# Fitting a minibinder to the helices of CynR

How can a small protein grip a surface that is oily in the middle and charged around the edges? This site on CynR, an HTH-type transcriptional regulator from Silicimonas sp., posed that problem, with leucine, valine and phenylalanine lying beside arginines and acidic side chains.

Target sequence: MNPLTMKHLRYFEALARLGHFGRAAEDCAITQPALSMQIRELEEIVGAPLVERAARQIRLTALGEDFAARARDPARGRRAG

The starting binder, 69 residues long: SKEEAVEEAIEYYKEEHGMSEETERKARRILRAAIDAVENSPEPTEEDFKLMVAFREFILNQLVKEENQ

All structures and binding effects described here were computed rather than measured. Each mutant was built on the best design so far, called the reference, and compared with it. Replacements were always in the binder, and the residues they touched were the target's.

## The middle of helix 3

The first mutant changed F to L at position 55, where the ring lay against target L4, L9, V46 and F67. The model said this greatly weakened the interface. No reliable bound arrangement emerged, suggesting that a smaller, branched hydrocarbon could not substitute for the ring.

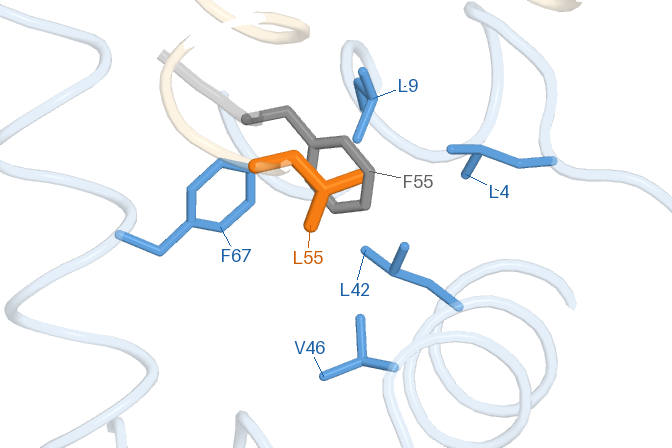
F to L at position 55 near target L4, L9, V46 and F67, with the old side chain gray, the new one orange and target residues blue. Here and below, any dashes link polar atoms that lie close in one sampled model; the description keeps to bonds found in a majority of the models.

Next came F to Q at position 55, in the same hydrophobic patch. With this replacement, the complex was expected to be far less stable. Again the binder could not be placed with confidence, and an amide probably lacked polar partners there.

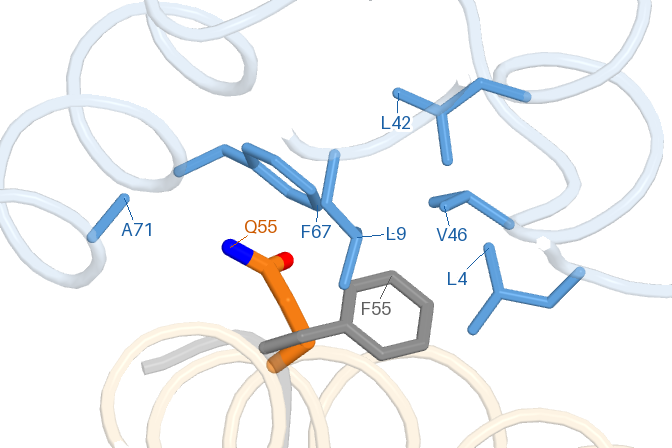
F to Q at position 55, among target L4, L9, V46 and F67.

## Helix 2 and its neighbours

One mutant combined A to P at position 37, S to T at position 41 and I to L at position 59. The alanine had touched target L4, T5 and M6, the serine had met M6 and hydrogen-bonded to R10, and the isoleucine had grazed V46. Predicted engagement fell below the reference. Proline kept the alanine's contacts, but threonine lost the hydrogen bond and leucine made no lasting contact. No single cause could be separated out.

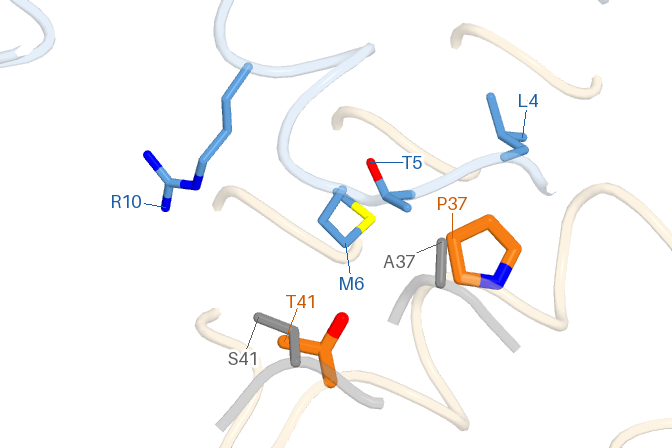
A to P at position 37 and S to T at position 41, beside target L4, T5, M6 and R10.

Another joined V to G at position 38, L to Y at position 51 and F to H at position 55. The valine had rested on target M6, the leucine on M6, L9, R10 and E13, and the phenylalanine in the hydrophobic patch. The computed consequence was much weaker binding, with no dependable pose. Losing the phenyl ring was a plausible cause, though not an isolated one.

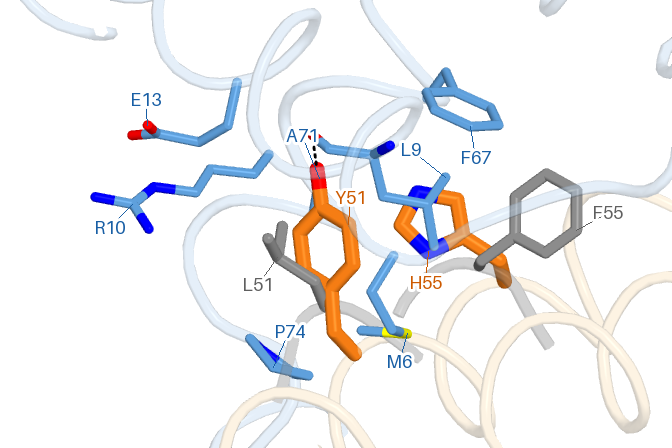
L to Y at position 51 and F to H at position 55, with target M6, L9, R10, E13 and F67.

The alanine against target L4, T5 and M6 was then changed alone, A to M at position 37. Predicted affinity stayed near the reference. Methionine also reached target L9, but binder V38 and S41 let go of M6, and S41 lost its bond to R10. Gains and losses may have cancelled.

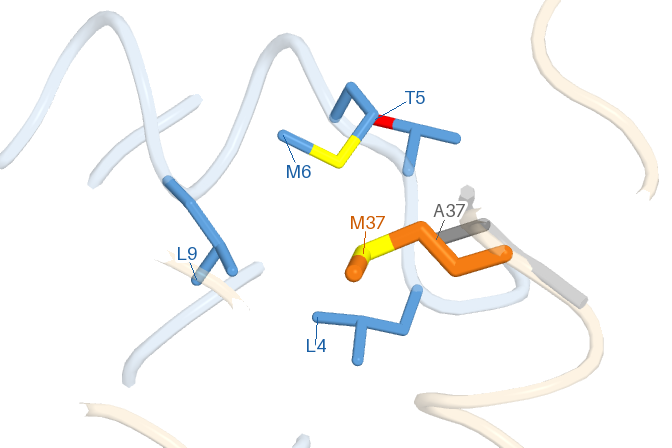
A to M at position 37, next to target L4, T5, M6 and L9.

## Around the hydrophobic patch

N to I at position 61 replaced a side chain that leaned on target R70. The model left the interface about as strong as before. Isoleucine met target L63 instead, and nearby packing rearranged, so this edge apparently accepted either polar or oily chemistry.

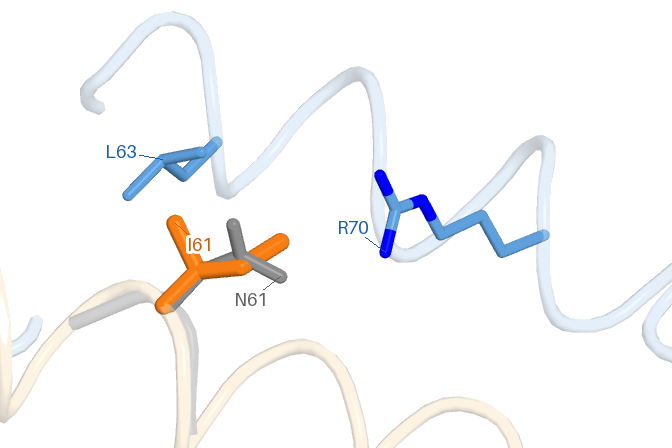
N to I at position 61 near target L63 and R70, with the old binder laid onto the new pose.

A to V at position 33 enlarged a residue that only brushed target L4. The complex was expected to be about equally stable. Valine made fuller contact with L4, perhaps too peripheral to matter.

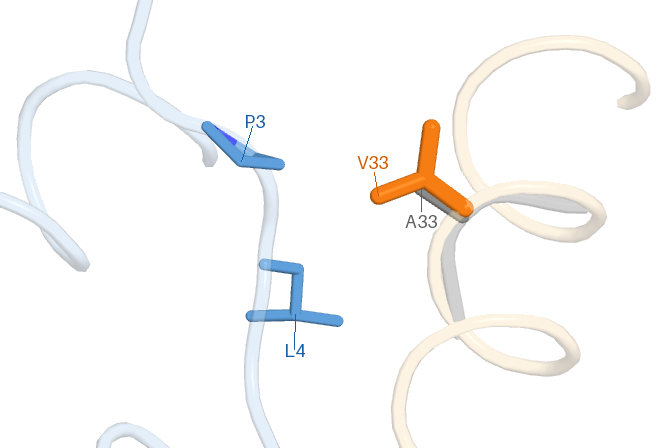
A to V at position 33, beside target P3 and L4.

M to F at position 52 replaced a methionine in glancing contact with target L9. Modelled engagement improved, and this mutant became the reference. The ring had no persistent target contact, although binder Q62 gained a hydrogen bond to the backbone of target V46. The contacts did not clearly explain the gain, which may have come from packing within the binder.

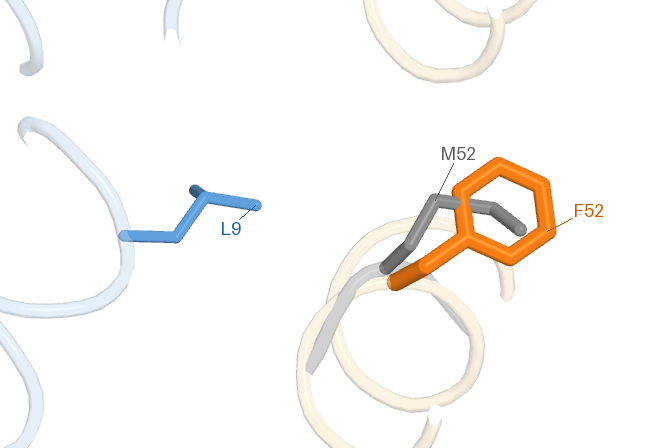
M to F at position 52, near target L9.

## The charged rim

The next mutant carried K to Y at position 50, A to R at position 54 and E to P at position 57. The lysine had touched target P74, the alanine R70 and A71, and the glutamate R70 and R78, forming a salt bridge with the latter. The predicted result was sharply weakened binding. The binder shifted, its new arginine met target F67, and neither tyrosine nor proline held a contact. Crowding at 54 or a mid-helix proline could have been responsible.

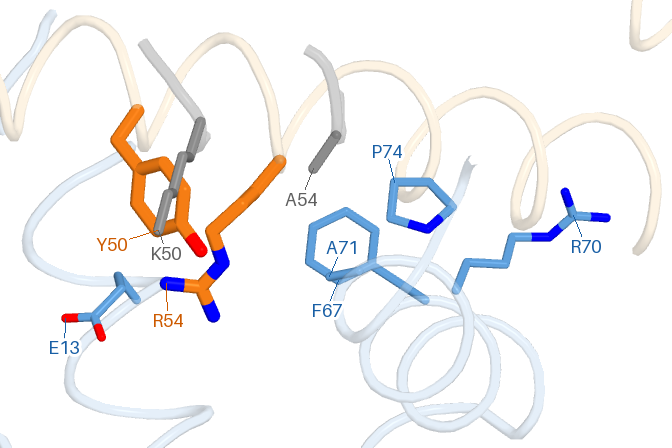
A to R at position 54 and K to Y at position 50, with target F67, R70, A71 and P74.

D to L at position 48 changed a residue that touched target M6 and formed a salt bridge with R10. Computed affinity declined steeply. Leucine still met M6, but the bridge vanished, as did hydrogen bonds from binder S41 and Q62. The negative charge facing R10 seemed to be what counted.

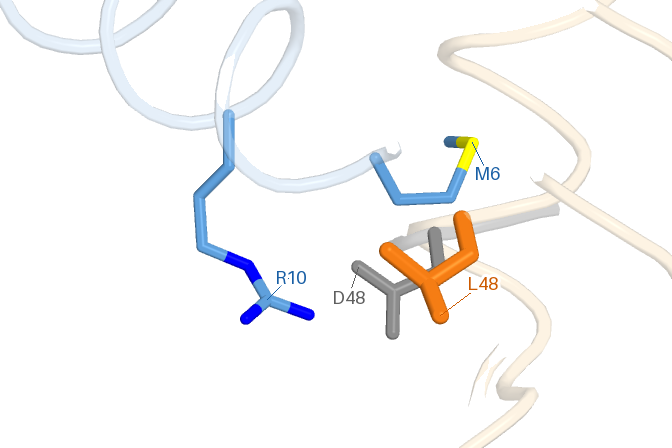
D to L at position 48, facing target M6 and R10.

K to P at position 50 revisited the lysine on target P74. According to the model, the interface held its strength. Proline kept that contact, and the backbone of binder E43 gained a hydrogen bond to target R10. Proline is often tolerated near the start of a helix, which may have applied here.

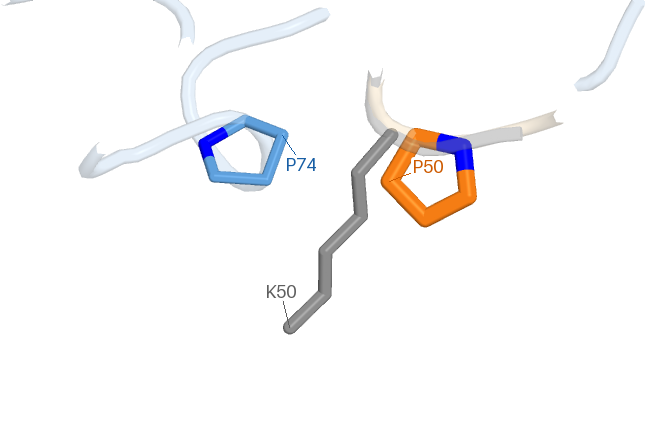
K to P at position 50, beside target P74.

Then came E to R at position 47, E to Q at position 57 and Q to H at position 62. Binder E47 had no regular partner, E57 touched target R70 and bridged to R78, and Q62 met L63 and bonded to the V46 backbone. The complex was predicted to be far more stable, and all three replacements entered the reference.

The new arginine formed a salt bridge with target E13 and a hydrogen bond to the A71 backbone. Glutamine kept only R70, and histidine only L63. Turning a like charge near E13 into an opposite one was an appealing explanation, but it was never tested alone.

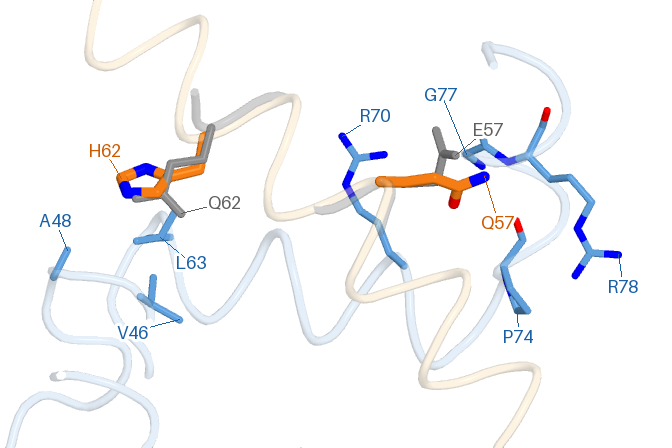
E to Q at position 57 and Q to H at position 62, with target V46, L63, R70 and R78.

## Near the target's first helix

A further mutant combined L to Y at position 51, A to E at position 54 and I to T at position 59. The leucine had spanned target M6, L9, R10 and E13, the alanine sat on R70 and A71, and the isoleucine now rested on V46. Modelled engagement dropped far below the reference. Tyrosine missed L9, glutamate only skimmed F67 and A71, and threonine left V46. Added polarity may have spoiled the close fit.

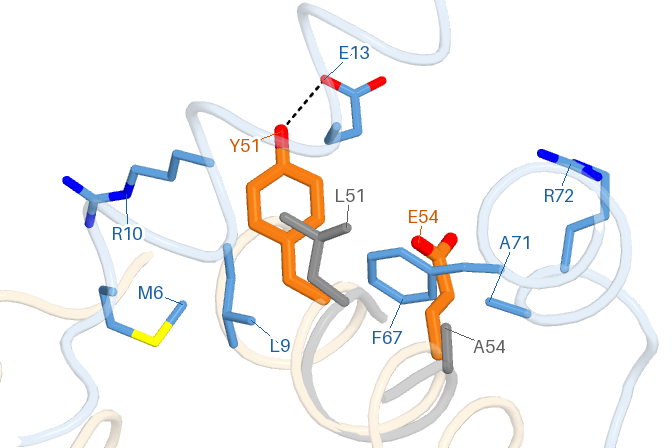
L to Y at position 51 and A to E at position 54, with target M6, L9, R10, E13, F67 and A71.

S to D at position 41 replaced the loop serine that touched target M6 and hydrogen-bonded to R10. Predicted binding was preserved. Aspartate kept M6 and made a salt bridge with R10, perhaps adding little because binder D48 already supplied one.

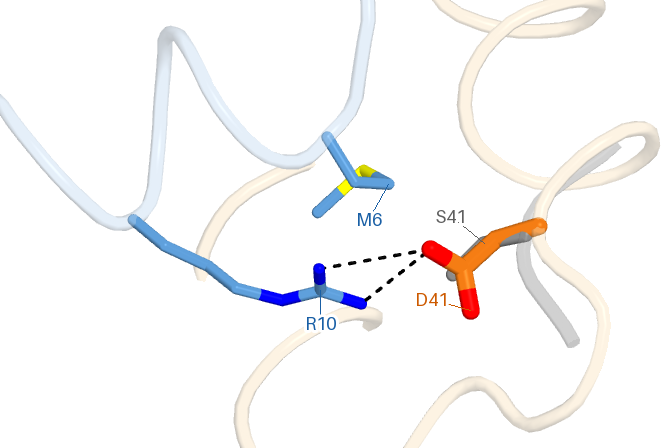
S to D at position 41, next to target M6 and R10.

A to P at position 34 altered a residue just within reach of target L4. Expected affinity fell. Proline settled against L4, but binder A37 lost that contact and S41 released M6 and R10. Since proline cannot donate a backbone hydrogen bond, it probably distorted helix 2.

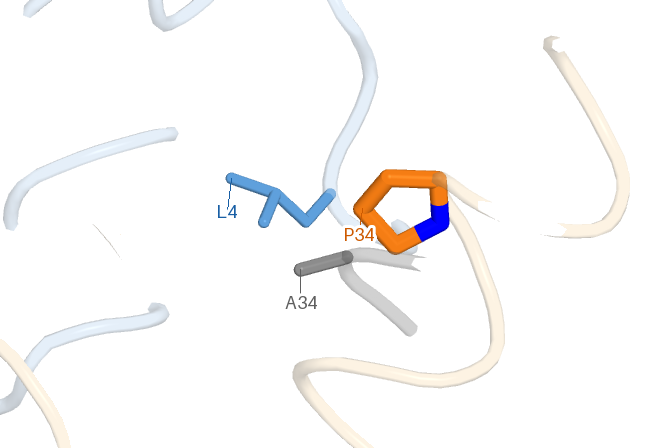
A to P at position 34, beside target L4.

Y to R at position 13 came with I to V at position 30 and L to Y at position 51. The original tyrosine made no sustained target contact, the isoleucine grazed target L4 and I45, and the leucine covered M6, L9, R10 and E13. The model gave a much weaker interface. Arginine found no partner, valine met V46, and the new tyrosine again missed L9, while binder S41 and R47 lost hydrogen bonds. Every mutant with tyrosine at 51 fared badly, making it a suspect, though it always had company.

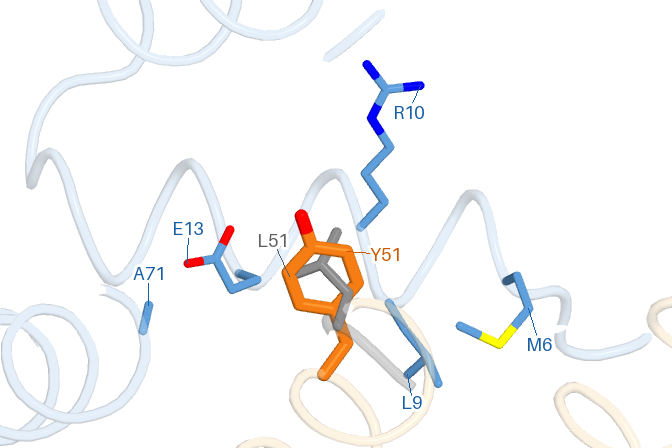
L to Y at position 51, among target M6, L9, R10 and E13.

## Along the face of helix 3

Another mutant brought together R to N at position 47, D to G at position 48 and F to V at position 55. The arginine had bridged to target E13 and bonded to A71, the aspartate had met M6 and bridged to R10, and the ring had occupied the hydrophobic patch. The complex was expected to be much less stable, and no convincing pose was found. Removing both charges and the ring together was probably too much.

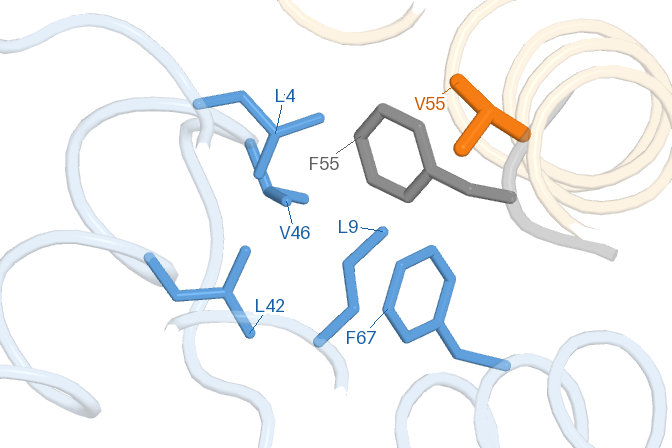
F to V at position 55, with target L4, L9, L42, V46 and F67.

F to Y at position 55 added a hydroxyl to the ring on target L4, L9, V46 and F67. Computed engagement was comparable to the reference. Tyrosine kept all but V46, which binder I59 also lost. Alongside the other replacements here, this suggested a need for a large aromatic ring.

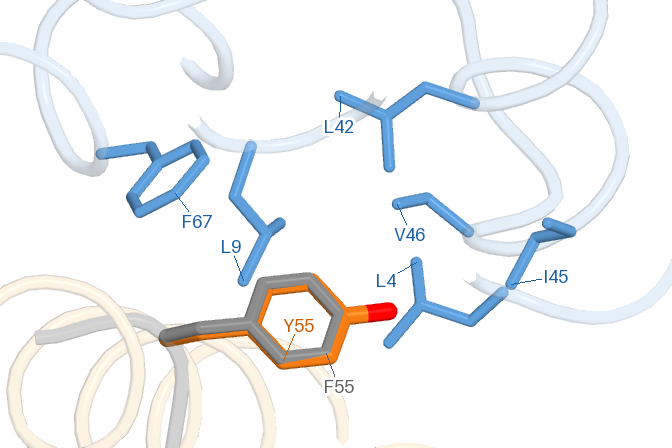
F to Y at position 55, among target L4, L9, V46 and F67.

F to A at position 58 removed a ring that touched target V46, L63, D66 and F67. Predicted binding strengthened, making this the reference. Alanine retained D66 and F67, while binder I30 reached V46, A54 reached F67 and F55 reached L42. The smaller side chain plausibly let its neighbours settle closer.

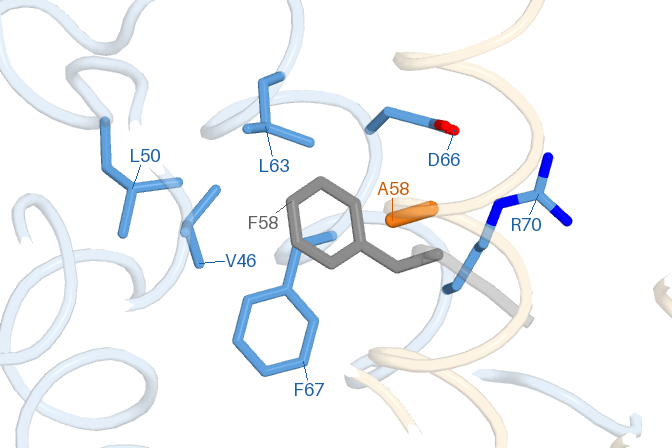
F to A at position 58, with target V46, L63, D66 and F67.

## The whole interface

That last mutant was the best overall, carrying R47, F52, Q57, A58 and H62. Its interface was modelled with confidence, and its predicted binding was far better than the starting design's.

Final sequence: SKEEAVEEAIEYYKEEHGMSEETERKARRILRAAIDAVENSPEPTERDFKLFVAFRQAILNHLVKEENQ

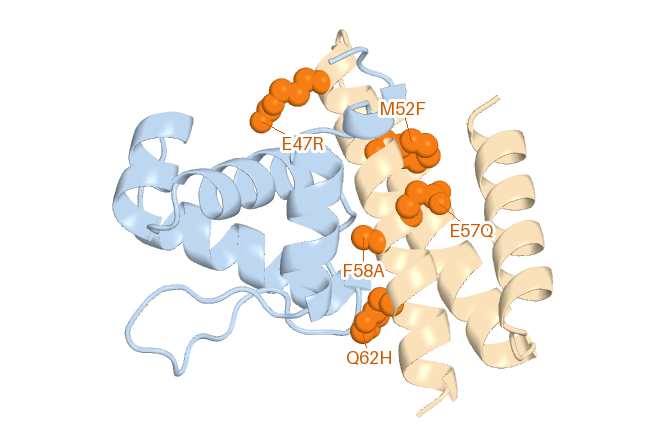
The final complex, with the target pale blue, the binder pale orange and side chains that differ from the start as orange spheres.

The predictions favored an interface carried by binder helix 3. Position 55 needed phenylalanine or tyrosine against the target's L4, L9 and F67, and position 48 did best with an acid facing target R10. Arginine at 47, opposite target E13, belonged to the most successful combination. Alanine beat phenylalanine at 58, while phenylalanine at 52 helped, apparently indirectly. Leucine at 51 and alanine at 54 looked worth keeping, although their alternatives appeared only in combinations.

Positions 33, 37, 41, 50 and 61 each tolerated a replacement without clear gain. The predictions argued against losing the large ring at 55, removing the charge at 48 or putting proline inside helix 2.